# Designing a nanobody against a DUF2513 protein

Our target is a DUF2513 domain-containing protein from Apilactobacillus, or possibly one domain of it: MKLNHECVRKCLLVLENNIGVANAVDSKKLINALDYDKDESFYALQKLSEGGFIVGGPTVLYPVGGAQKHYAPITDITWKGHEYLDAIRDDKIWKKAKSATSSLKSVSLSVMKDVASHFLTEYIKGNLM

Our starting binder is a nanobody, numbered sequentially rather than by an antibody scheme: QVQLVESGGGLVQAGGSLRLSCAASRRADLLNSMAWFRQAPGKEREFVAKIRWNSGSTTYGDSVKGRFTISRDNAEYLVYLQMDSLKPEDTAVYYCAARVIRRLDEDEDRFNYWGQGTQVTVSS

Computed backbone of the complex, before any changes:
């Protein structure tokens, strides 16, 4: 399944508003609240977790009898997750990152993070002039 | 804070058409959906139409289905209600509403921002 980076960004924005100290987010509630295909949202959160951007989230378990979705709570946005979120929160930076990667068939979260961080750095340099 | 401003209301003859507009503030980063509701004097507020912001999926109340069309302009944060084949029973104050994701409540039908309303009057 292709990763929807708009969905990823929305997931992080909602998580920032809803994760607090000693609070967790129900991953199924988050998926149901978003206006994306539910499997698309599941996949976005799964990749965020595998990439080390969040702690917890939905996964697939393989018990006897076949694959089963598991909706673990999301307990934290990691330092890496916060760095990515801080780079993509601004619409100007986000649009540049999307435009720079738009000709590619697929882009990983790590690549998108590097691209967005690059444009944030360039924006800061431009304003210091 | 999201602010909603309706326009386009007025007086029209039965069988006529009107187009309502609603402008949402640019502070609606987590906008999920926008809707129109209406309230006639002495009646309960009635759902008219909803559009889901990202997908563009639409839902209509039974009394307006086939006559009214909701649409949006994502870039300008605008929502429209095209009202055709108007009847005297469509006379009401029309409210624009928005659902912005803040807390992860399960109530998808709870709209947390509302406009002041615009009067639509359909004469016989």
């Amino acid at each position: 399944m292709k990763l929807n980076h708009e969905c990823v960004r929305k997931c992080l924005l909602v998580l920032e508003n809803n994760i607090g100290v000693a609070n967790a987010v129900d991953s199924k509630k988050l998926i149901n609240a978003l206006d994306y295909d539910k499997d698309e949202s599941f996949y976005a959160l799964q990749k965020l977790s595998e990439g080390g951007f969040i702690v917890g989230g939905p996964t697939v378990l393989y018990p006897v009898g076949g694959a089963q979705k598991h909706y673990a709570p999301i307990t934290d946005i990691t330092w890496k997750g916060h760095e990515y979120l801080d780079a993509i929160r601004d619409d100007k930076i986000w649009k540049k990152a999307k435009s720079a990667t738009s000709s590619l068939k697929s882009v990983s979260l790590s690549v998108m993070k590097d691209v967005a961080s690059h444009f944030l750095t360039e924006y800061i340099k431009g304003n210091l002039m | 804070q999201v602010q909603l401003v309706e326009s386009g209301g007025g007086l029209v003859q039965a069988g006529g058409s009107l187009r309502l507009s609603c402008a949402a503030s640019r502070r609606a980063d987590l906008l999920n959906s926008m809707a129109w509701f209406r309230q006639a004097p002495g009646k309960e507020r009635e759902f008219v139409a909803k559009i889901r912001w990202n997908s563009g999926s639409t839902t209509y109340g039974d009394s307006v289905k086939g006559r009214f069309t909701i649409s949006r302009d994502n870039a300008e944060y605008l929502v429209y209600l095209q009202m055709d084949s108007l009847k005297p029973e469509d006379t009401a104050v029309y409210y624009c509403a928005a659902r912005v994701i803040r807390r992860l409540d399960e109530d998808e039908d709870r709209f947390n921002y509302w406009g002041q309303g615009t009067q639509v009057t359909v004469s016989s």

The site combines helices, carrying target residues L13, V14, N18 and A33, with a loop carrying D35 and Y36. The binder's CDR1 and CDR3 meet the helices, while CDR2 meets the loop. Every structure and outcome here is computed, not measured.

We compare each mutant with the best design so far, which we call the reference. Substitutions always refer to the binder.

## 1. L30Y and L104V

Binder L30, in CDR1, rests against target L13 and V14. In CDR3, L104 covers target V14, N18 and L30, and its backbone hydrogen-bonds to N18.

This mutant is predicted to bind much more weakly, and it has no reliable placement. Tyrosine may crowd the helix, or valine may fall short of it.

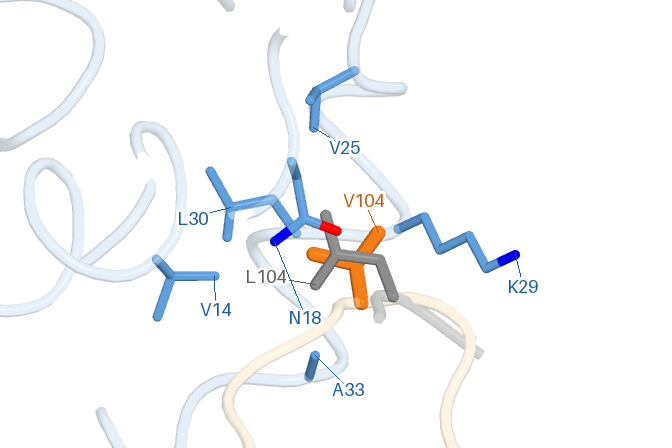
L104V near target V14, N18 and L30, with the old side chain gray, the new one orange and target residues blue. Dashes in these pictures mark polar contacts in a single prediction; the text follows the consensus of the predictions, so the two can differ.

## 2. W53K and R103N

W53, in CDR2, only grazes target D35, and R103, in CDR3, brushes target N17 and N18.

Predicted binding is weaker, and the pose becomes uncertain. Such light contacts don't explain the loss, though either residue might support its loop's shape.

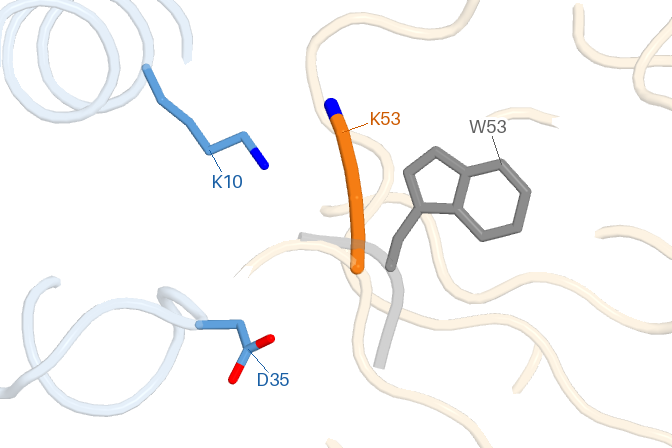
W53K with target K10 and D35.

## 3. L104N and E106D

Here L104 gives up its hydrocarbon side chain over target V14 and L30, while E106, which has no lasting contact, is shortened.

We get a much poorer predicted binder, with no dependable pose. A polar amide probably suits that hydrophobic surface badly.

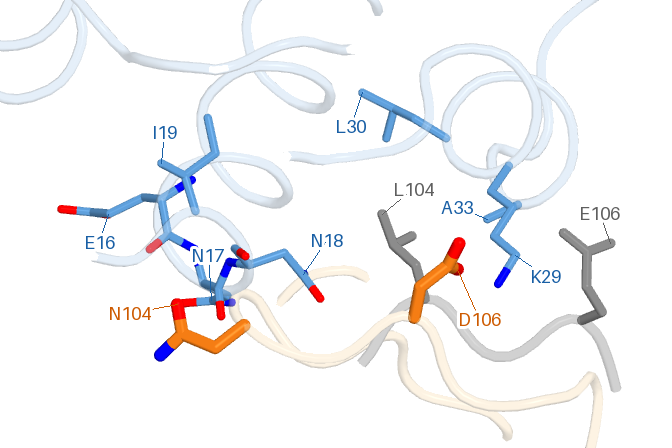
L104N and E106D overlaid on the reference pose, near target N18, K29 and L30.

## 4. N32D and R102M

Binder N32, in CDR1, hydrogen-bonds to the backbone of target A33, and the backbone of R102 bonds to target N18.

Predicted binding is about the same, so we keep the reference. Both bonds go, but binder L31 gains a backbone hydrogen bond to target K10, which may compensate.

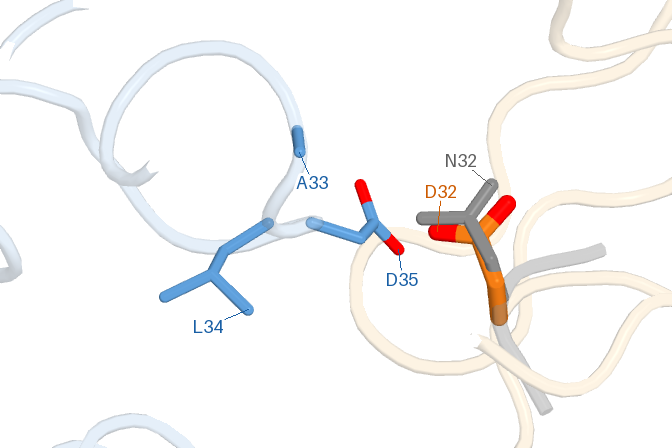
N32D beside target A33, L34 and D35.

## 5. N54D and L104P

N54, in CDR2, hydrogen-bonds with target D35 and lies against D35 and Y36. L104 has its backbone bond to target N18.

The mutant is predicted to bind far more weakly and cannot be placed with confidence. Both changes are suspect: aspartate brings negative charge toward D35, and proline has no backbone NH to donate.

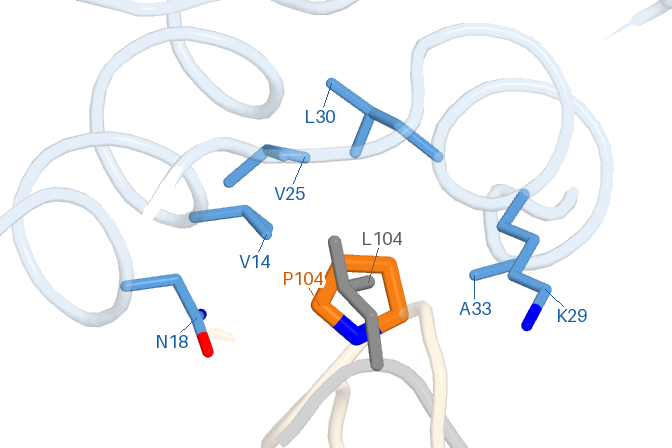
L104P near target V14, N18 and L30.

## 6. N54R and S57R

We return to N54, against target D35 and Y36, and also change S57, which makes no consistent contact.

This is a better predicted binder, and it becomes our reference. R54 keeps the asparagine's contacts, and R57 adds none. Positive charge may complement the acidic stretch around target D35, D37 and E40, although we can't credit either arginine alone.

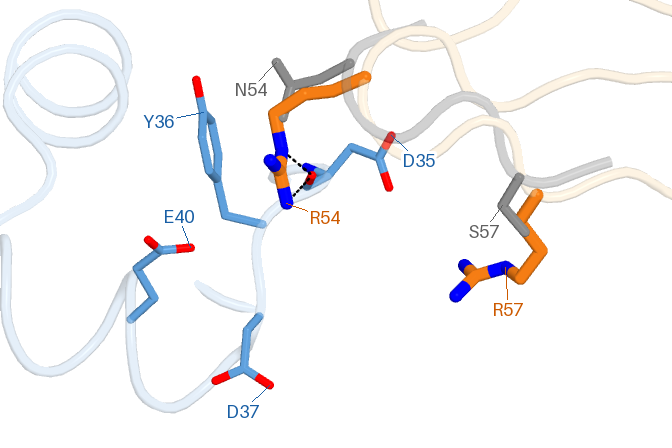
N54R and S57R with target D35, Y36, D37 and E40.

## 7. I101L and R102N

In CDR3, I101 sits on target V14, and R102 has its backbone bond to target N18.

Predicted binding is stronger, and we carry both substitutions forward. L101 touches V14 and A33 and now makes the backbone bond to N18, while N102 only skims the surface. Binder L30 also reaches target N17. Farther off, binder R27 is no longer close to the like-charged target K95, and binder D29 loses a salt bridge to target R9. Leucine's different branching may let the loop settle better.

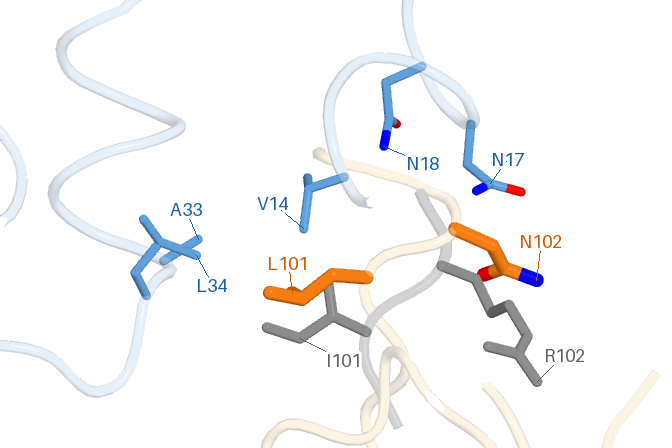
I101L and R102N near target V14, N18 and A33.

## 8. L104V and E108Y

L104 now lies against target N18, K29 and L30, still bonded to N18. E108 has no stable target partner.

The mutant is predicted to bind more weakly. V104 keeps the same partners and Y108 finds none, so the contacts offer no clear explanation. Valine may simply fill the space less well.

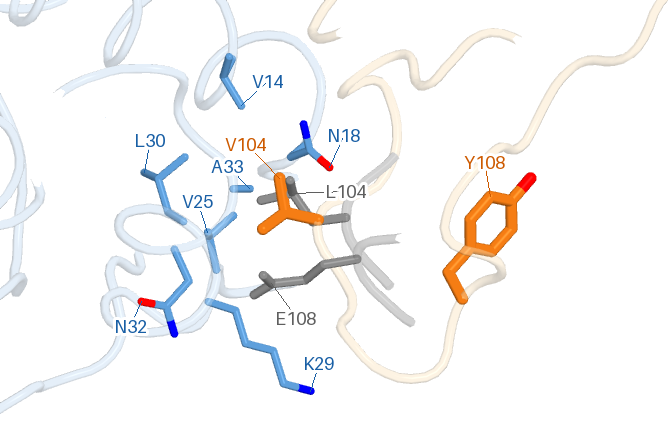
L104V and E108Y near target N18, K29 and L30.

## 9. R99L and L101I

R99, in CDR3, just brushes target A33. L101 covers target V14 and A33 and bonds to N18.

Predicted binding is much weaker. L99 loses touch with the target, and I101 keeps the packing but not the hydrogen bond. Binder L30 comes off target V14 and N17, although the D29 salt bridge to target R9 returns. Branching near the backbone at 101 may unsettle both loops, but R99L could contribute.

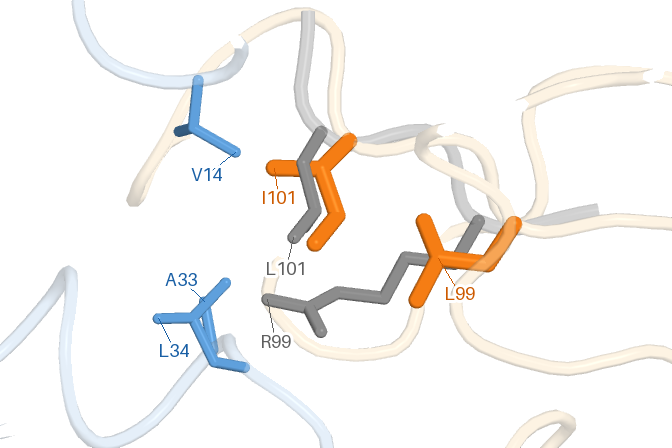
L101I and R99L with target V14, A33 and L34.

## 10. R99T and L101D

We change the same pair, R99 at the edge of target A33 and L101 over V14 and A33.

The result is a far poorer predicted binder, without a trustworthy pose. Burying a carboxylate against nonpolar side chains is a likely cost, on top of any from losing the arginine.

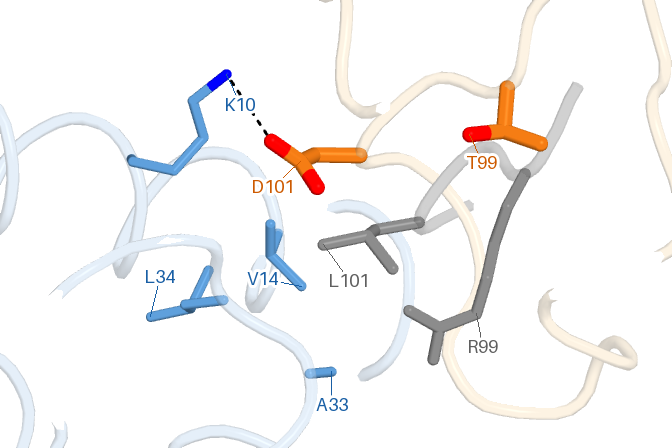
L101D and R99T near target V14, A33 and L34.

## 11. N102K and D105K

N102 lightly touches target N17 and N18, while D105, also in CDR3, makes no persistent contact.

This mutant is predicted to bind much more weakly. K102 stays peripheral, and K105 grazes target N23 and K29. Binder L104 leaves K29, and binder R52 loses its salt bridge to target D35. Repulsion from K29 may be disturbing the fit.

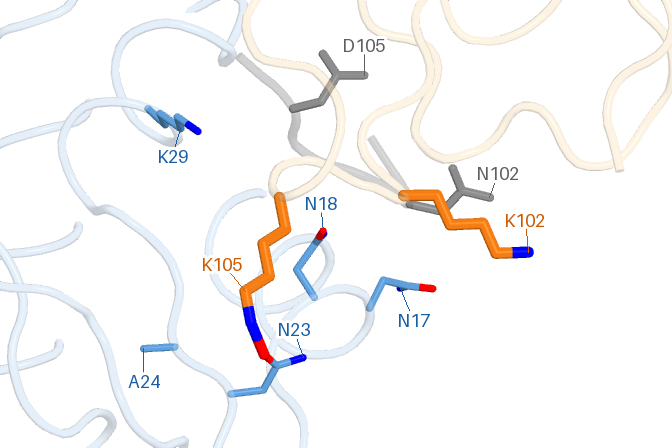
N102K and D105K near target N17, N18, N23 and K29.

## 12. L30V and N32D

Binder L30 rests on target L13, V14 and N17, and binder N32 bonds to the backbone of target A33.

Predicted binding is much stronger, giving us a new reference. V30 keeps the leucine's partners, while D32 only grazes A33 and D35. New hydrogen bonds join the backbone of binder L31 to target K10, binder R99 to the backbone of target A33, and binder E106 to target N32. Some packing goes, between R54 and target D35 and between L101 and target A33.

The K10 bond also appeared in mutant 4, suggesting that N32D encourages it. That mutant showed no predicted gain, so valine or the intervening substitutions probably matter too.

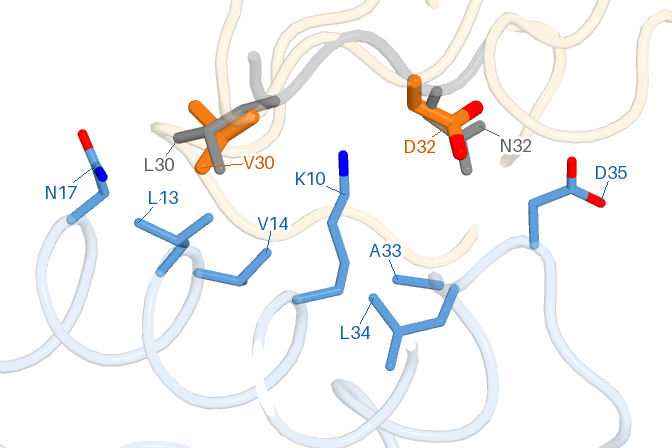
L30V and N32D near target K10, L13, V14 and A33.

## 13. R52K and R54P

In CDR2, R52 lies against target D35 and forms a salt bridge with it. R54 bonds to the D35 backbone and leans on Y36.

We have a poorer predicted binder. K52 and P54 still pack against the loop, but the salt bridge and hydrogen bond disappear, as does R99's bond to target A33. Packing alone seems insufficient here.

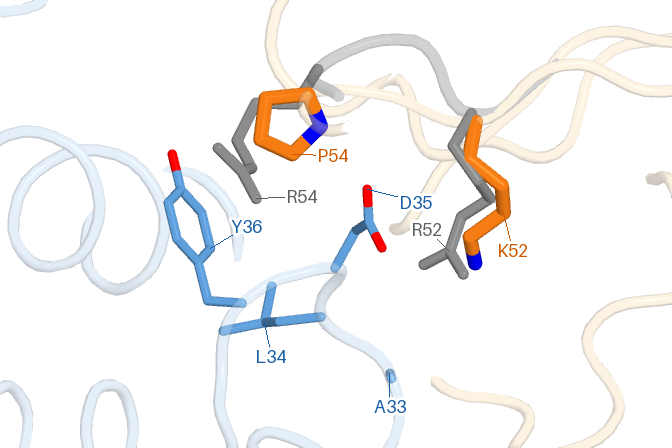
R52K and R54P near target D35 and Y36.

## 14. L31N and S55G

The backbone of L31 bonds to target K10, and S55 uses both backbone and hydroxyl to bond to target D35.

Predicted binding is far weaker, and no convincing pose emerges. Glycine removes the hydroxyl and may loosen CDR2, while asparagine could alter how CDR1 presents its backbone.

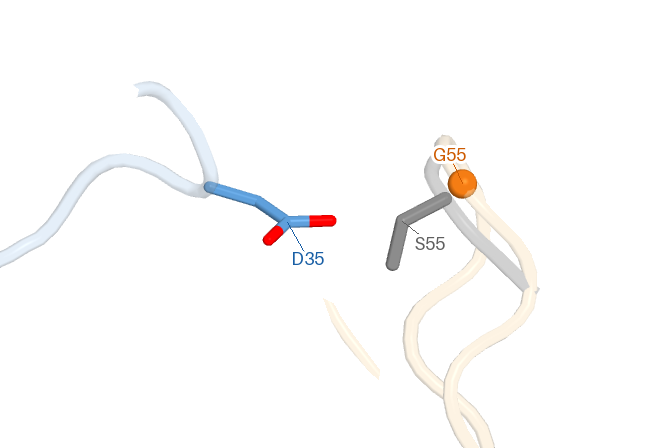
S55G overlaid on the reference pose, beside target D35.

## 15. D32L and D105T

Both aspartates touch the target only lightly, D32 at A33 and D35, and D105 at K29 and A33.

The mutant is predicted to bind much more weakly, and the pose moves. L32 settles on target L34, and T105 grazes K29. L101 gains target A33 and L34, and the N102 backbone bonds to target N18. However, L31's bond to target K10 goes, as does the packing of V30 on N17 and of R52 on D35. The new hydrophobic contacts may come at the expense of a better alignment.

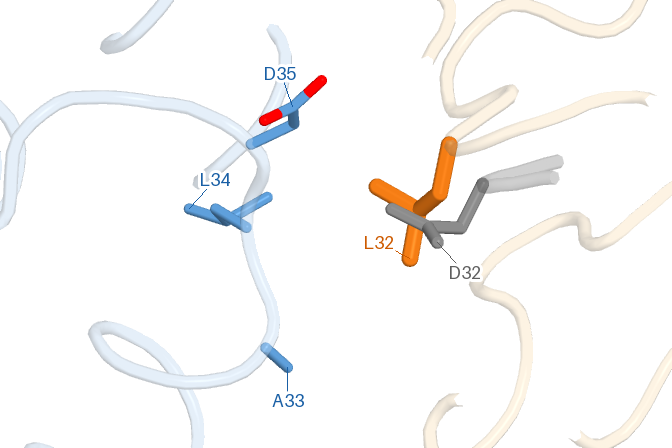
D32L with target A33, L34 and D35.

## 16. R27N and L101F

R27, in CDR1, has no regular contact. L101 sits on target V14 and bonds to N18.

This is a much poorer predicted binder. N27 stays clear, while F101 spreads across target K10, V14, A33 and L34 but loses the N18 bond. R54 gains contact with target D35, yet R52 loses its salt bridge there. V30 comes off target V14 and N17, and binder D29 approaches the like-charged target D91. The ring is probably too bulky, displacing its neighbors.

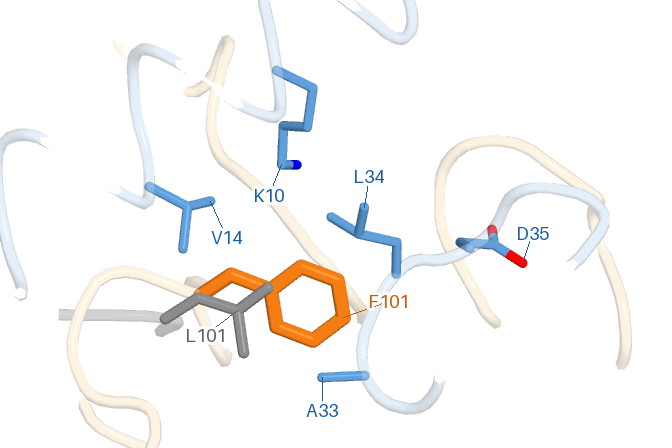
L101F near target K10, V14, A33 and L34.

## 17. R54G and L101I

R54 holds the backbone of target D35 and touches Y36, while L101 engages target V14 and N18.

Predicted binding is much weaker, with the placement left uncertain. Glycine removes the side chain against Y36, and isoleucine may again cost the N18 bond. We can't separate the two effects.

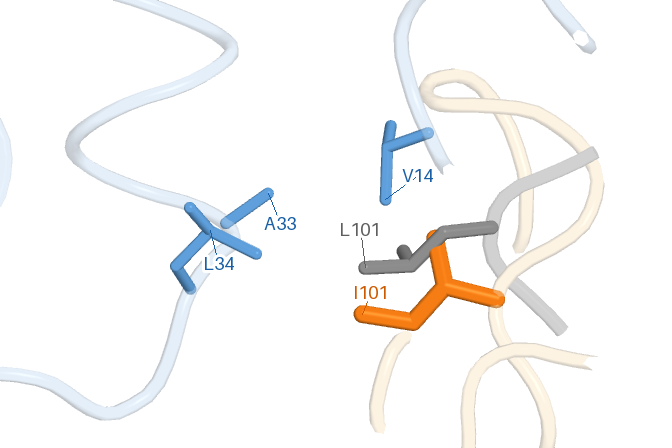
L101I with target V14, A33 and L34.

## What this target wants from a binder

The best design is mutant 12, carrying L30V, N32D, N54R, S57R, I101L and R102N. It has a confidently modelled interface and is predicted to bind much more tightly than the starting nanobody.

Its sequence is: QVQLVESGGGLVQAGGSLRLSCAASRRADVLDSMAWFRQAPGKEREFVAKIRWRSGRTTYGDSVKGRFTISRDNAEYLVYLQMDSLKPEDTAVYYCAARVLNRLDEDEDRFNYWGQGTQVTVSS

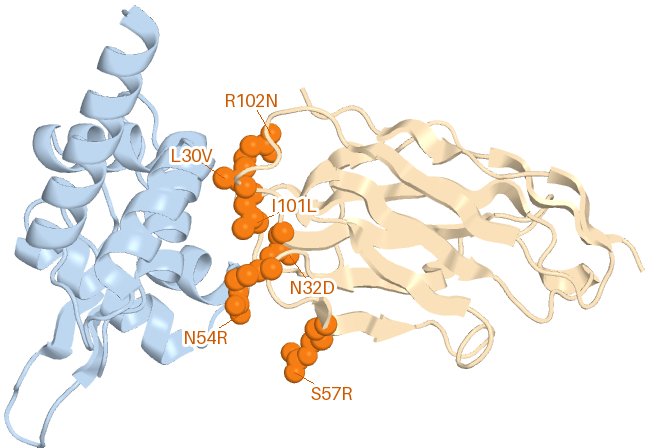
The final complex, with the target pale blue, the binder pale orange and the side chains that differ from the start as orange spheres.

Along the helices, the predictions favor modest aliphatic side chains in the binder: valine at 30 against target L13, V14 and N17, leucine at 101 against V14, and leucine at 104 against K29 and L30. Backbone hydrogen bonds secure this arrangement, from binder 101 and 104 to target N18 and from binder 31 to target K10. Binder R99 and E106 add bonds to target A33 and N32, and the favored design has aspartate at binder 32.

At the target's D35 loop, they favor positive charge and hydrogen-bond donors: R52 for the salt bridge, R54 for the backbone and Y36, and S55 for its hydroxyl.

They disfavor aromatic rings at binder 30 or 101, isoleucine or aspartate at 101, replacing L104, removing CDR2's donors, and putting lysine near target K29. Because substitutions always come in pairs, each preference remains an inference.